Researcher: How does a nanobody grip a mostly helical surface where acidic side chains, which favor water or polar partners, lie among aromatic and aliphatic ones, which favor burial? That is the problem at this site on a CopG family ribbon-helix-helix protein from a Chloroflexota bacterium.

The target sequence is: MHGVQETAMSKRKVSIGIGDVALRRLDELGRESGESRSAAAARLVEEGLRMARHPGIVFRDGATGRRPALADGPQVWVLAEIFREMPLDNTEAIERAADYTAALMELTREQLSEAINYYLDYRDEIDEWIRRNDEAAEQAYAEWVRKQELARA

The starting nanobody is: EVQLVESGGGVVQPGRSLRLSCAASGFLFSRHWMHWVRQAPGKGLEWIGNIRKQGSTSYNPSLKSLVTISRDDSTNTLYLQMNSLRAEDTAIYYCARIIMFLLEGGFYFFDYSWGKGTLVTVSS

Structure prediction before any mutation:
């Protein structure tokens, strides 16, 4: 099984009509997020289309950015990292990895499958987020170790 | 099934060196941080250090001059090199895989997997 990653996209201008209330809400959202109307609209369209294909997935703002997550669960990248770090070389191994990840994270298999299906559709994007988070964790861990030395003194 | 098997322990004279090994299976070893921990008789667990995916290491400050952690991802093996051993280094030595993530609010620890340990006795 190999995932499909959407490539870098060229942006194209389109004209759409939206109602006045929706337009005001879009502008308010863009103001709060620091996005132009066009950027906020493009993001909402992309997210809406992804959620339509993956109905158990939502997008949440966080201190490290906006990321896909299970509606009642953790961010997809956490689940993907645990899952992909298990053997996945045949169907039985994949099922064991899914069972392990679901049990560890206190999810149903249905919840986990939704996250994994999303990961497989956006694999390169999620893998890049994992790489960046790993780098951040390495930097933070070195500081945590130094802090433990000071606390011991 | 995650399995960690430590080996290389035994009786060793003070001042000598010893290398411990940990054989890992049931997960993609190269994609995990790996840790060494020890427990001296009658004491609590003491963290020795870890080695991360790209081979960078962090050590308990009280032990950093005495130990070196390395890994061989081609054989799924974790190593602990200990030098200038002292009687106080007598302990059961464990390797561990710790599932943890840096999330908002700090590090969150989800799971610990350990071996049964290997006993090192430093005695004349």

Modeller: All the structures and outcomes here come from computation, with no laboratory measurement behind them. Residues are numbered sequentially along each chain, without an antibody numbering scheme.

Researcher: What does Asp111 to Leu do, in the binder's CDR3?

Modeller: It ranks far worse than the start. Asp111 rests against target Leu104, so leucine might seem a natural partner, yet the mutant cannot be placed reliably on the target. The carboxylate may support the loop's shape or a polar interaction, but the original contact does not explain the loss.

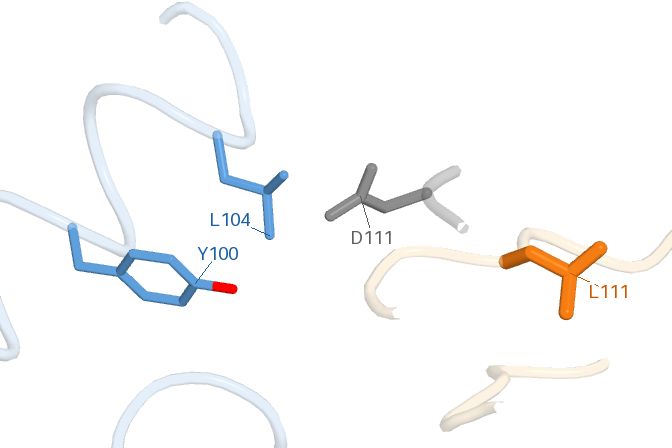
Asp111 to Leu near target Tyr100 and Leu104, with the old side chain gray, the new one orange and target residues blue. The close-ups each come from a single predicted structure, whose polar contacts are dashed; the text follows the consensus of the predictions, so the two can differ.

Researcher: And Tyr59 to His, in CDR2?

Modeller: Predicted binding is essentially unchanged. The tyrosine only grazes target Val145, and histidine makes no lasting contact, so there seems little to lose at this edge. The start remains the best design so far.

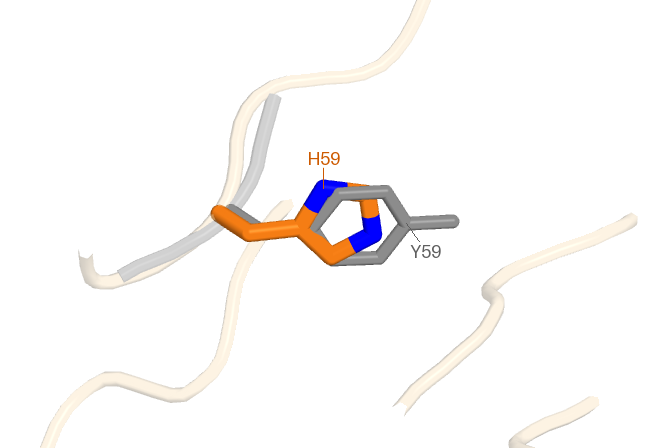
Tyr59 to His, with no target residue close enough to be drawn.

Researcher: How about His32 to Tyr, in CDR1?

Modeller: That is expected to hurt badly. His32 lies against target Glu85, whereas the tyrosine mutant has no dependable binding arrangement. The larger ring may not fit the space that histidine occupies.

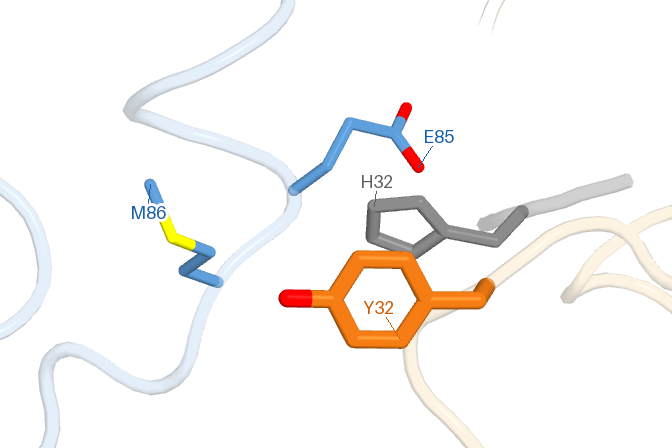
His32 to Tyr beside target Glu85 and Met86.

Researcher: Suppose CDR1 takes Arg31 to Asn and Trp33 to Gln together.

Modeller: Predicted binding is greatly reduced, and the complex becomes uncertain. Arg31 touches target Glu85, close to the like charge of Arg84, while Trp33 spreads over target Ala137, Glu138 and Tyr141. Losing that broad aromatic face is a plausible cause, though the two mutations cannot be judged separately.

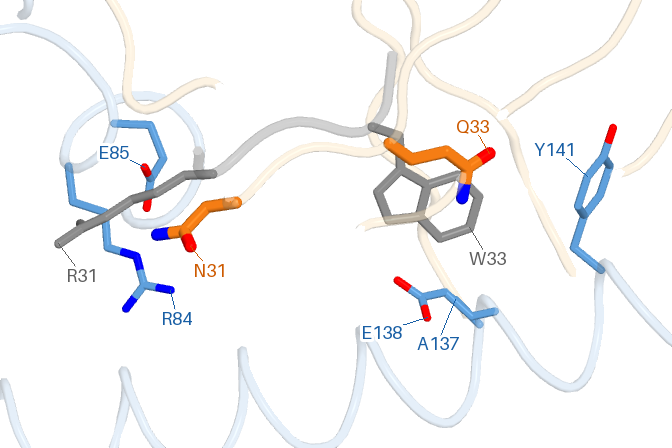
Arg31 to Asn and Trp33 to Gln, with target Arg84, Glu85, Ala137, Glu138 and Tyr141.

Researcher: What happens with Arg52 to Gly, in CDR2?

Modeller: This mutant is predicted to bind much more tightly, and it becomes the best design so far. Arg52 forms a salt bridge with target Glu138, which glycine hardly reaches. In exchange, binder Lys53 and Gln54 gain backbone hydrogen bonds to Glu138, and Gln54 settles against it. Removing the long side chain probably lets the loop close around the carboxylate. An exposed salt bridge competes with water and immobilizes a flexible side chain, so well-placed backbone donors can be worth more.

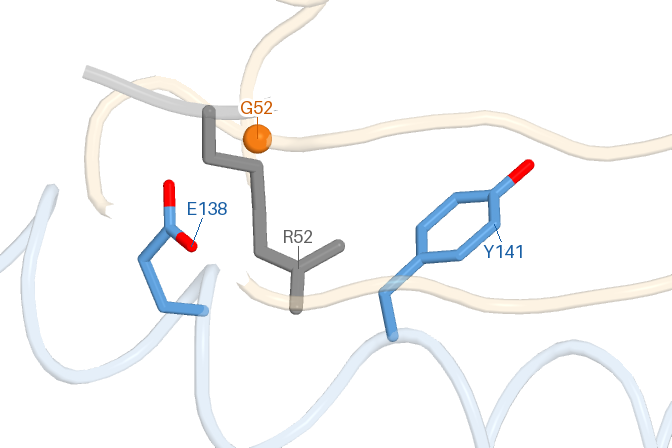
Arg52 to Gly near target Glu138 and Tyr141.

Researcher: With Gly52 carried forward, what about Ser56 to Lys in the same loop?

Modeller: It ranks worse. Ser56 hydrogen bonds to target Glu138 through both its backbone and its hydroxyl. Lysine keeps the backbone bond and reaches target Gln139, but loses the side-chain bond and forms no salt bridge. Binder Leu102 also loses contact with target Ala136. A short, well-aimed donor apparently serves better here than a positive charge.

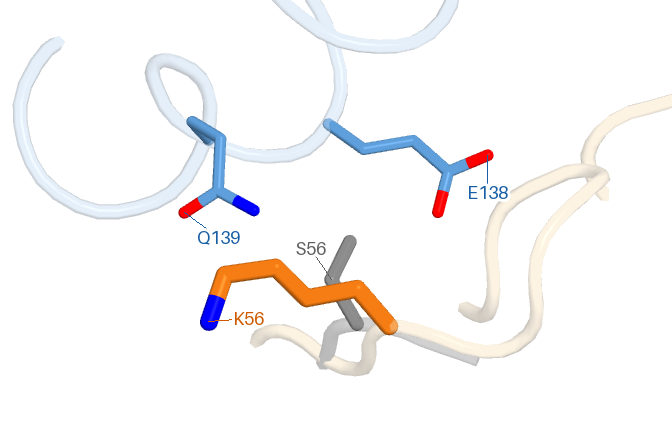
Ser56 to Lys beside target Glu138 and Gln139.

Researcher: And Ser58 to Arg, further along CDR2?

Modeller: That is expected to reduce affinity sharply. Ser58 fits against target Tyr141 and Ala142 and hydrogen bonds to the Ala142 backbone, while arginine retains only the Tyr141 contact. Binder Trp33 gains a hydrogen bond to target Asp134, but Lys53 and Gln54 lose their backbone bonds to target Glu138. The extra bulk seems to displace the loop.

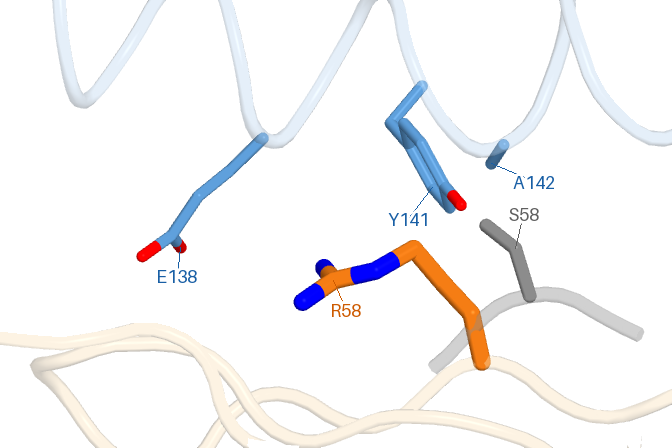
Ser58 to Arg with target Glu138, Tyr141 and Ala142.

Researcher: How does Gln54 to Thr fare, also in CDR2?

Modeller: It is predicted to bind more weakly. Threonine preserves glutamine's contacts with target Glu138 and adds a side-chain hydrogen bond, but binder Ser56 loses its backbone bond to that same glutamate. The donors may compete for position, so that a new bond disturbs the surrounding network.

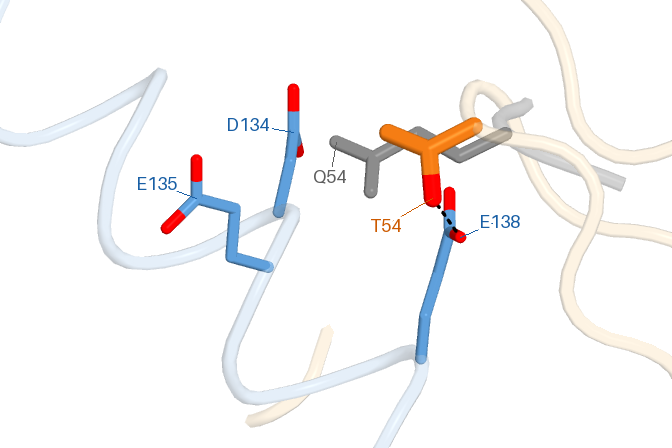
Gln54 to Thr near target Asp134, Glu135 and Glu138.

Researcher: What of Glu104 to Asp with Tyr112 to Pro, both in CDR3?

Modeller: The pair ranks about the same and is not kept. Binder Glu104 touches Gly62 and Ala63 in a target loop and hydrogen bonds to the Ala63 backbone, whereas the shorter aspartate only touches Ala63. Neither residue at binder position 112 engages the target steadily. Elsewhere, binder Ile99 meets target Tyr100, while binder Trp47 and Ser58 lose some packing. These shifts may offset one another, or simply matter little.

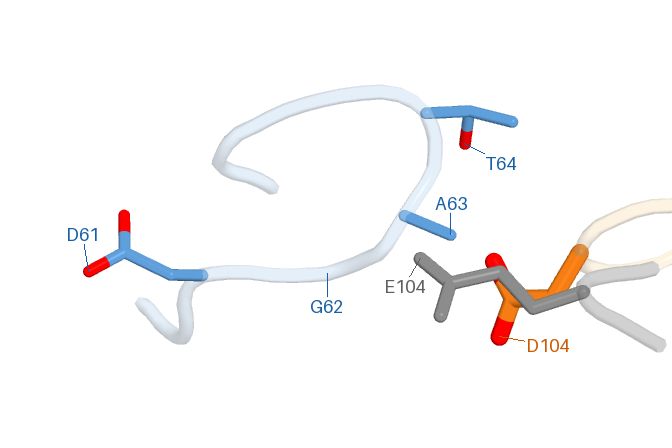
Glu104 to Asp beside target Asp61, Gly62, Ala63 and Thr64.

Researcher: Back in CDR2, what about Gly52 to Asn with Gly55 to His?

Modeller: They rank far worse. Both glycines just brush target Glu138, and with side chains added, no convincing complex emerges. Glycine permits close approach and unusual backbone angles, which this loop may need at either position or both.

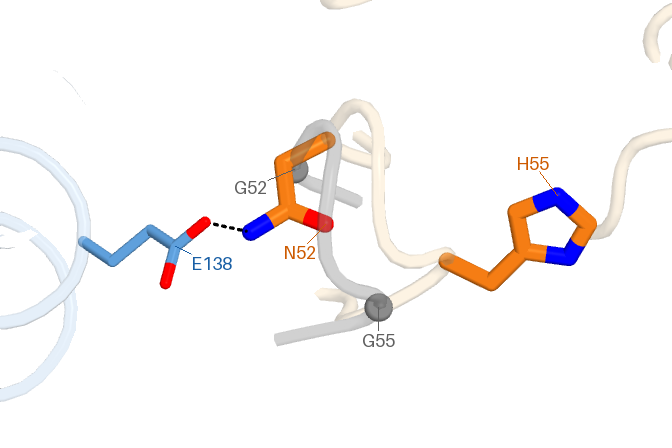
Gly52 to Asn and Gly55 to His near target Glu138.

Researcher: What does Ser58 to Phe do?

Modeller: Predicted binding falls steeply. Phenylalanine still touches target Tyr141 and Ala142 but lacks serine's hydrogen bond. Although binder Asn50 gains a bond to Tyr141, the binder's framework Trp47 comes away from target Tyr141 and Val145, and Trp33 from target Ala137. Together with the arginine result, this suggests that position 58 has little room for a large side chain.

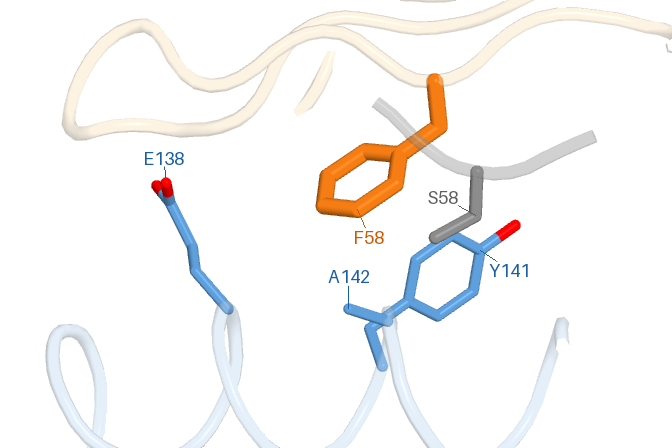
Ser58 to Phe with target Glu138, Tyr141 and Ala142.

Researcher: And Leu28 to Lys in CDR1, combined with Lys53 to Tyr in CDR2?

Modeller: That combination is expected to hurt severely, leaving the binder's placement unresolved. Leu28 leans on target Glu85, and Lys53 forms salt bridges with target Glu81 and Asp134. Tyrosine cannot supply that charge, which could explain the result, although the mutation at position 28 may contribute too.

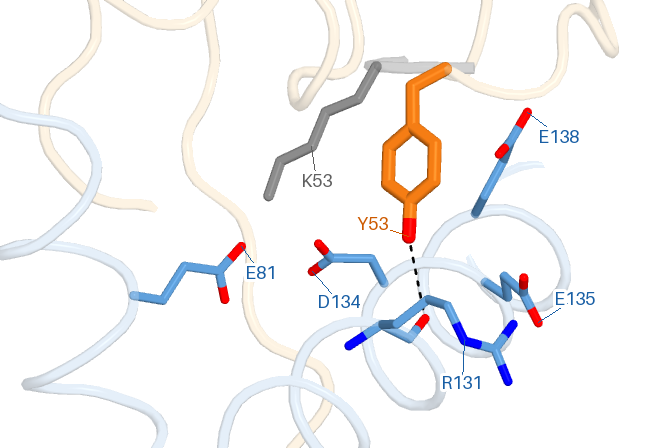
Lys53 to Tyr among target Glu81, Arg131, Asp134, Glu135 and Glu138.

Researcher: How about Arg31 to Met in CDR1 with Phe101 to Asn in CDR3?

Modeller: This mutant also ranks far worse, with no trustworthy model of the complex. Methionine would remove the like-charge pairing with target Arg84, but asparagine gives up a ring nestled against target Trp77, Val78, Glu81 and Ile82. I suspect the lost hydrophobic packing, though this pair alone cannot establish it.

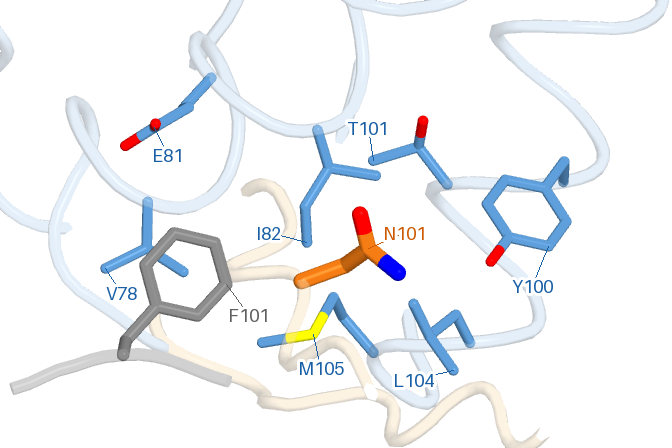
Phe101 to Asn, overlaid on the earlier design's pose, near target Val78, Glu81, Ile82 and Tyr100.

Researcher: What about Phe101 to His on its own?

Modeller: Predicted binding is again greatly reduced, and the mutant finds no well-defined position. Here the loss belongs to position 101 alone. Histidine is aromatic but smaller and more polar than phenylalanine, so this largely nonpolar patch appears to need a hydrophobic partner, which also fits the asparagine result.

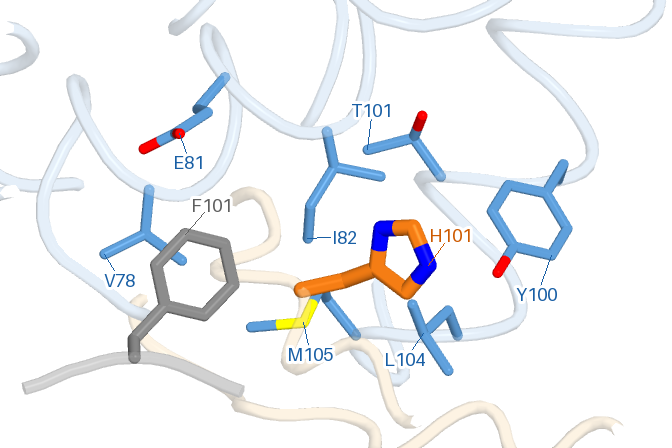
Phe101 to His, overlaid on the earlier design's pose, near target Val78, Glu81, Ile82 and Tyr100.

Researcher: What happens with Asn50 to Ser and Gln54 to Leu, in CDR2?

Modeller: Predicted binding is improved, and both join Gly52 in the best design so far. Serine touches target Tyr141 as asparagine does. Leucine keeps the backbone bond and packing with target Glu138 and extends to Glu135, although binder Trp47 loses contact with Tyr141. Glutamate has nonpolar methylene groups that leucine can cover, which may help, but either mutation could be responsible.

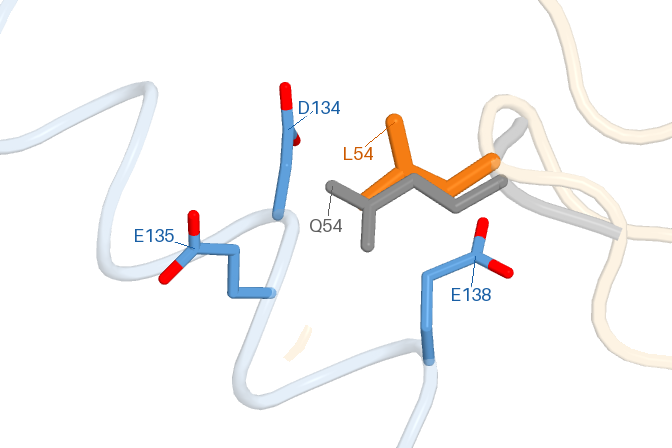
Gln54 to Leu beside target Asp134, Glu135 and Glu138.

Researcher: On that background, what does Leu103 to Ile do in CDR3?

Modeller: It is expected to enhance affinity, and it is carried forward. Leucine contacts target Trp77, while isoleucine reaches Val78 as well. Binder Glu104 shifts its packing from target Ala63 to Gly62 and gains hydrogen bonds to the backbone and side chain of Thr64, while binder His32 loses touch with target Glu85. Branching nearer the backbone may both fit the patch better and reposition the neighboring glutamate.

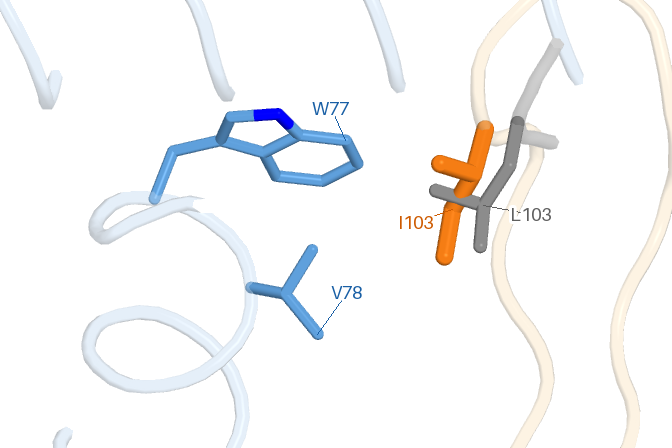
Leu103 to Ile against target Trp77 and Val78.

Researcher: And Phe110 to Met, in the same loop?

Modeller: It ranks worse, so phenylalanine stays. Both side chains lie against target Leu104 and Met105. Elsewhere, binder Glu104 regains target Ala63 and binder Ser50 loses target Tyr141. Those contacts offer no clear explanation, though a rigid ring may fill the space better than a flexible chain.

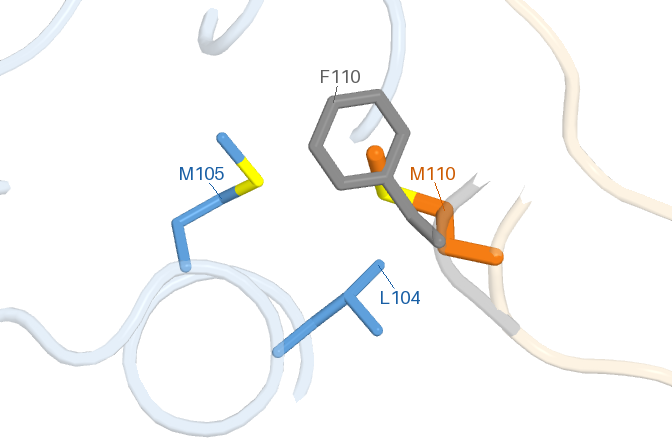
Phe110 to Met beside target Leu104 and Met105.

Researcher: Which design is best overall?

Modeller: The one combining Asn50 to Ser, Arg52 to Gly, Gln54 to Leu and Leu103 to Ile. It ranks far better than the start, and its interface is predicted with confidence.

Its sequence is: EVQLVESGGGVVQPGRSLRLSCAASGFLFSRHWMHWVRQAPGKGLEWIGSIGKLGSTSYNPSLKSLVTISRDDSTNTLYLQMNSLRAEDTAIYYCARIIMFLIEGGFYFFDYSWGKGTLVTVSS

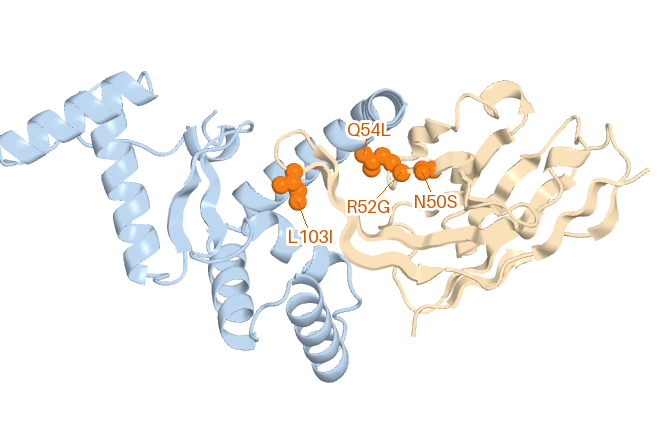
The whole final complex, with the target pale blue, the binder pale orange and side chains that differ from the start as orange spheres.

Researcher: So what does this target want from a binder?

Modeller: The predictions favor a compact CDR2 that offers backbone hydrogen bonds to target Glu138, with glycine at position 52 and small serines at 56 and 58. Binder Ser50 and Leu54 are favored as a pair, and Lys53 supplies a positive charge among target Glu81, Glu85 and Asp134.

They also favor hydrophobic cover for the nonpolar patches. Binder Phe101 and Ile103 meet target Trp77 and Val78, binder Phe110 meets target Leu104 and Met105, and binder Trp33, Met100, Phe107 and Phe109 gather around target Tyr141. Polar anchors complete the modelled interface, with binder Glu104 bonding to the target loop at Ala63 and Thr64, and binder Asp111 to target Tyr100.

The predictions argue against bulk at binder positions 52 and 58, polar replacements for Phe101, tyrosine at 32, threonine at 54, lysine at 56, methionine at 110 and leucine at 111. Even on this acidic surface, they favor a positive charge only where it fits without disturbing the hydrogen bonds around it.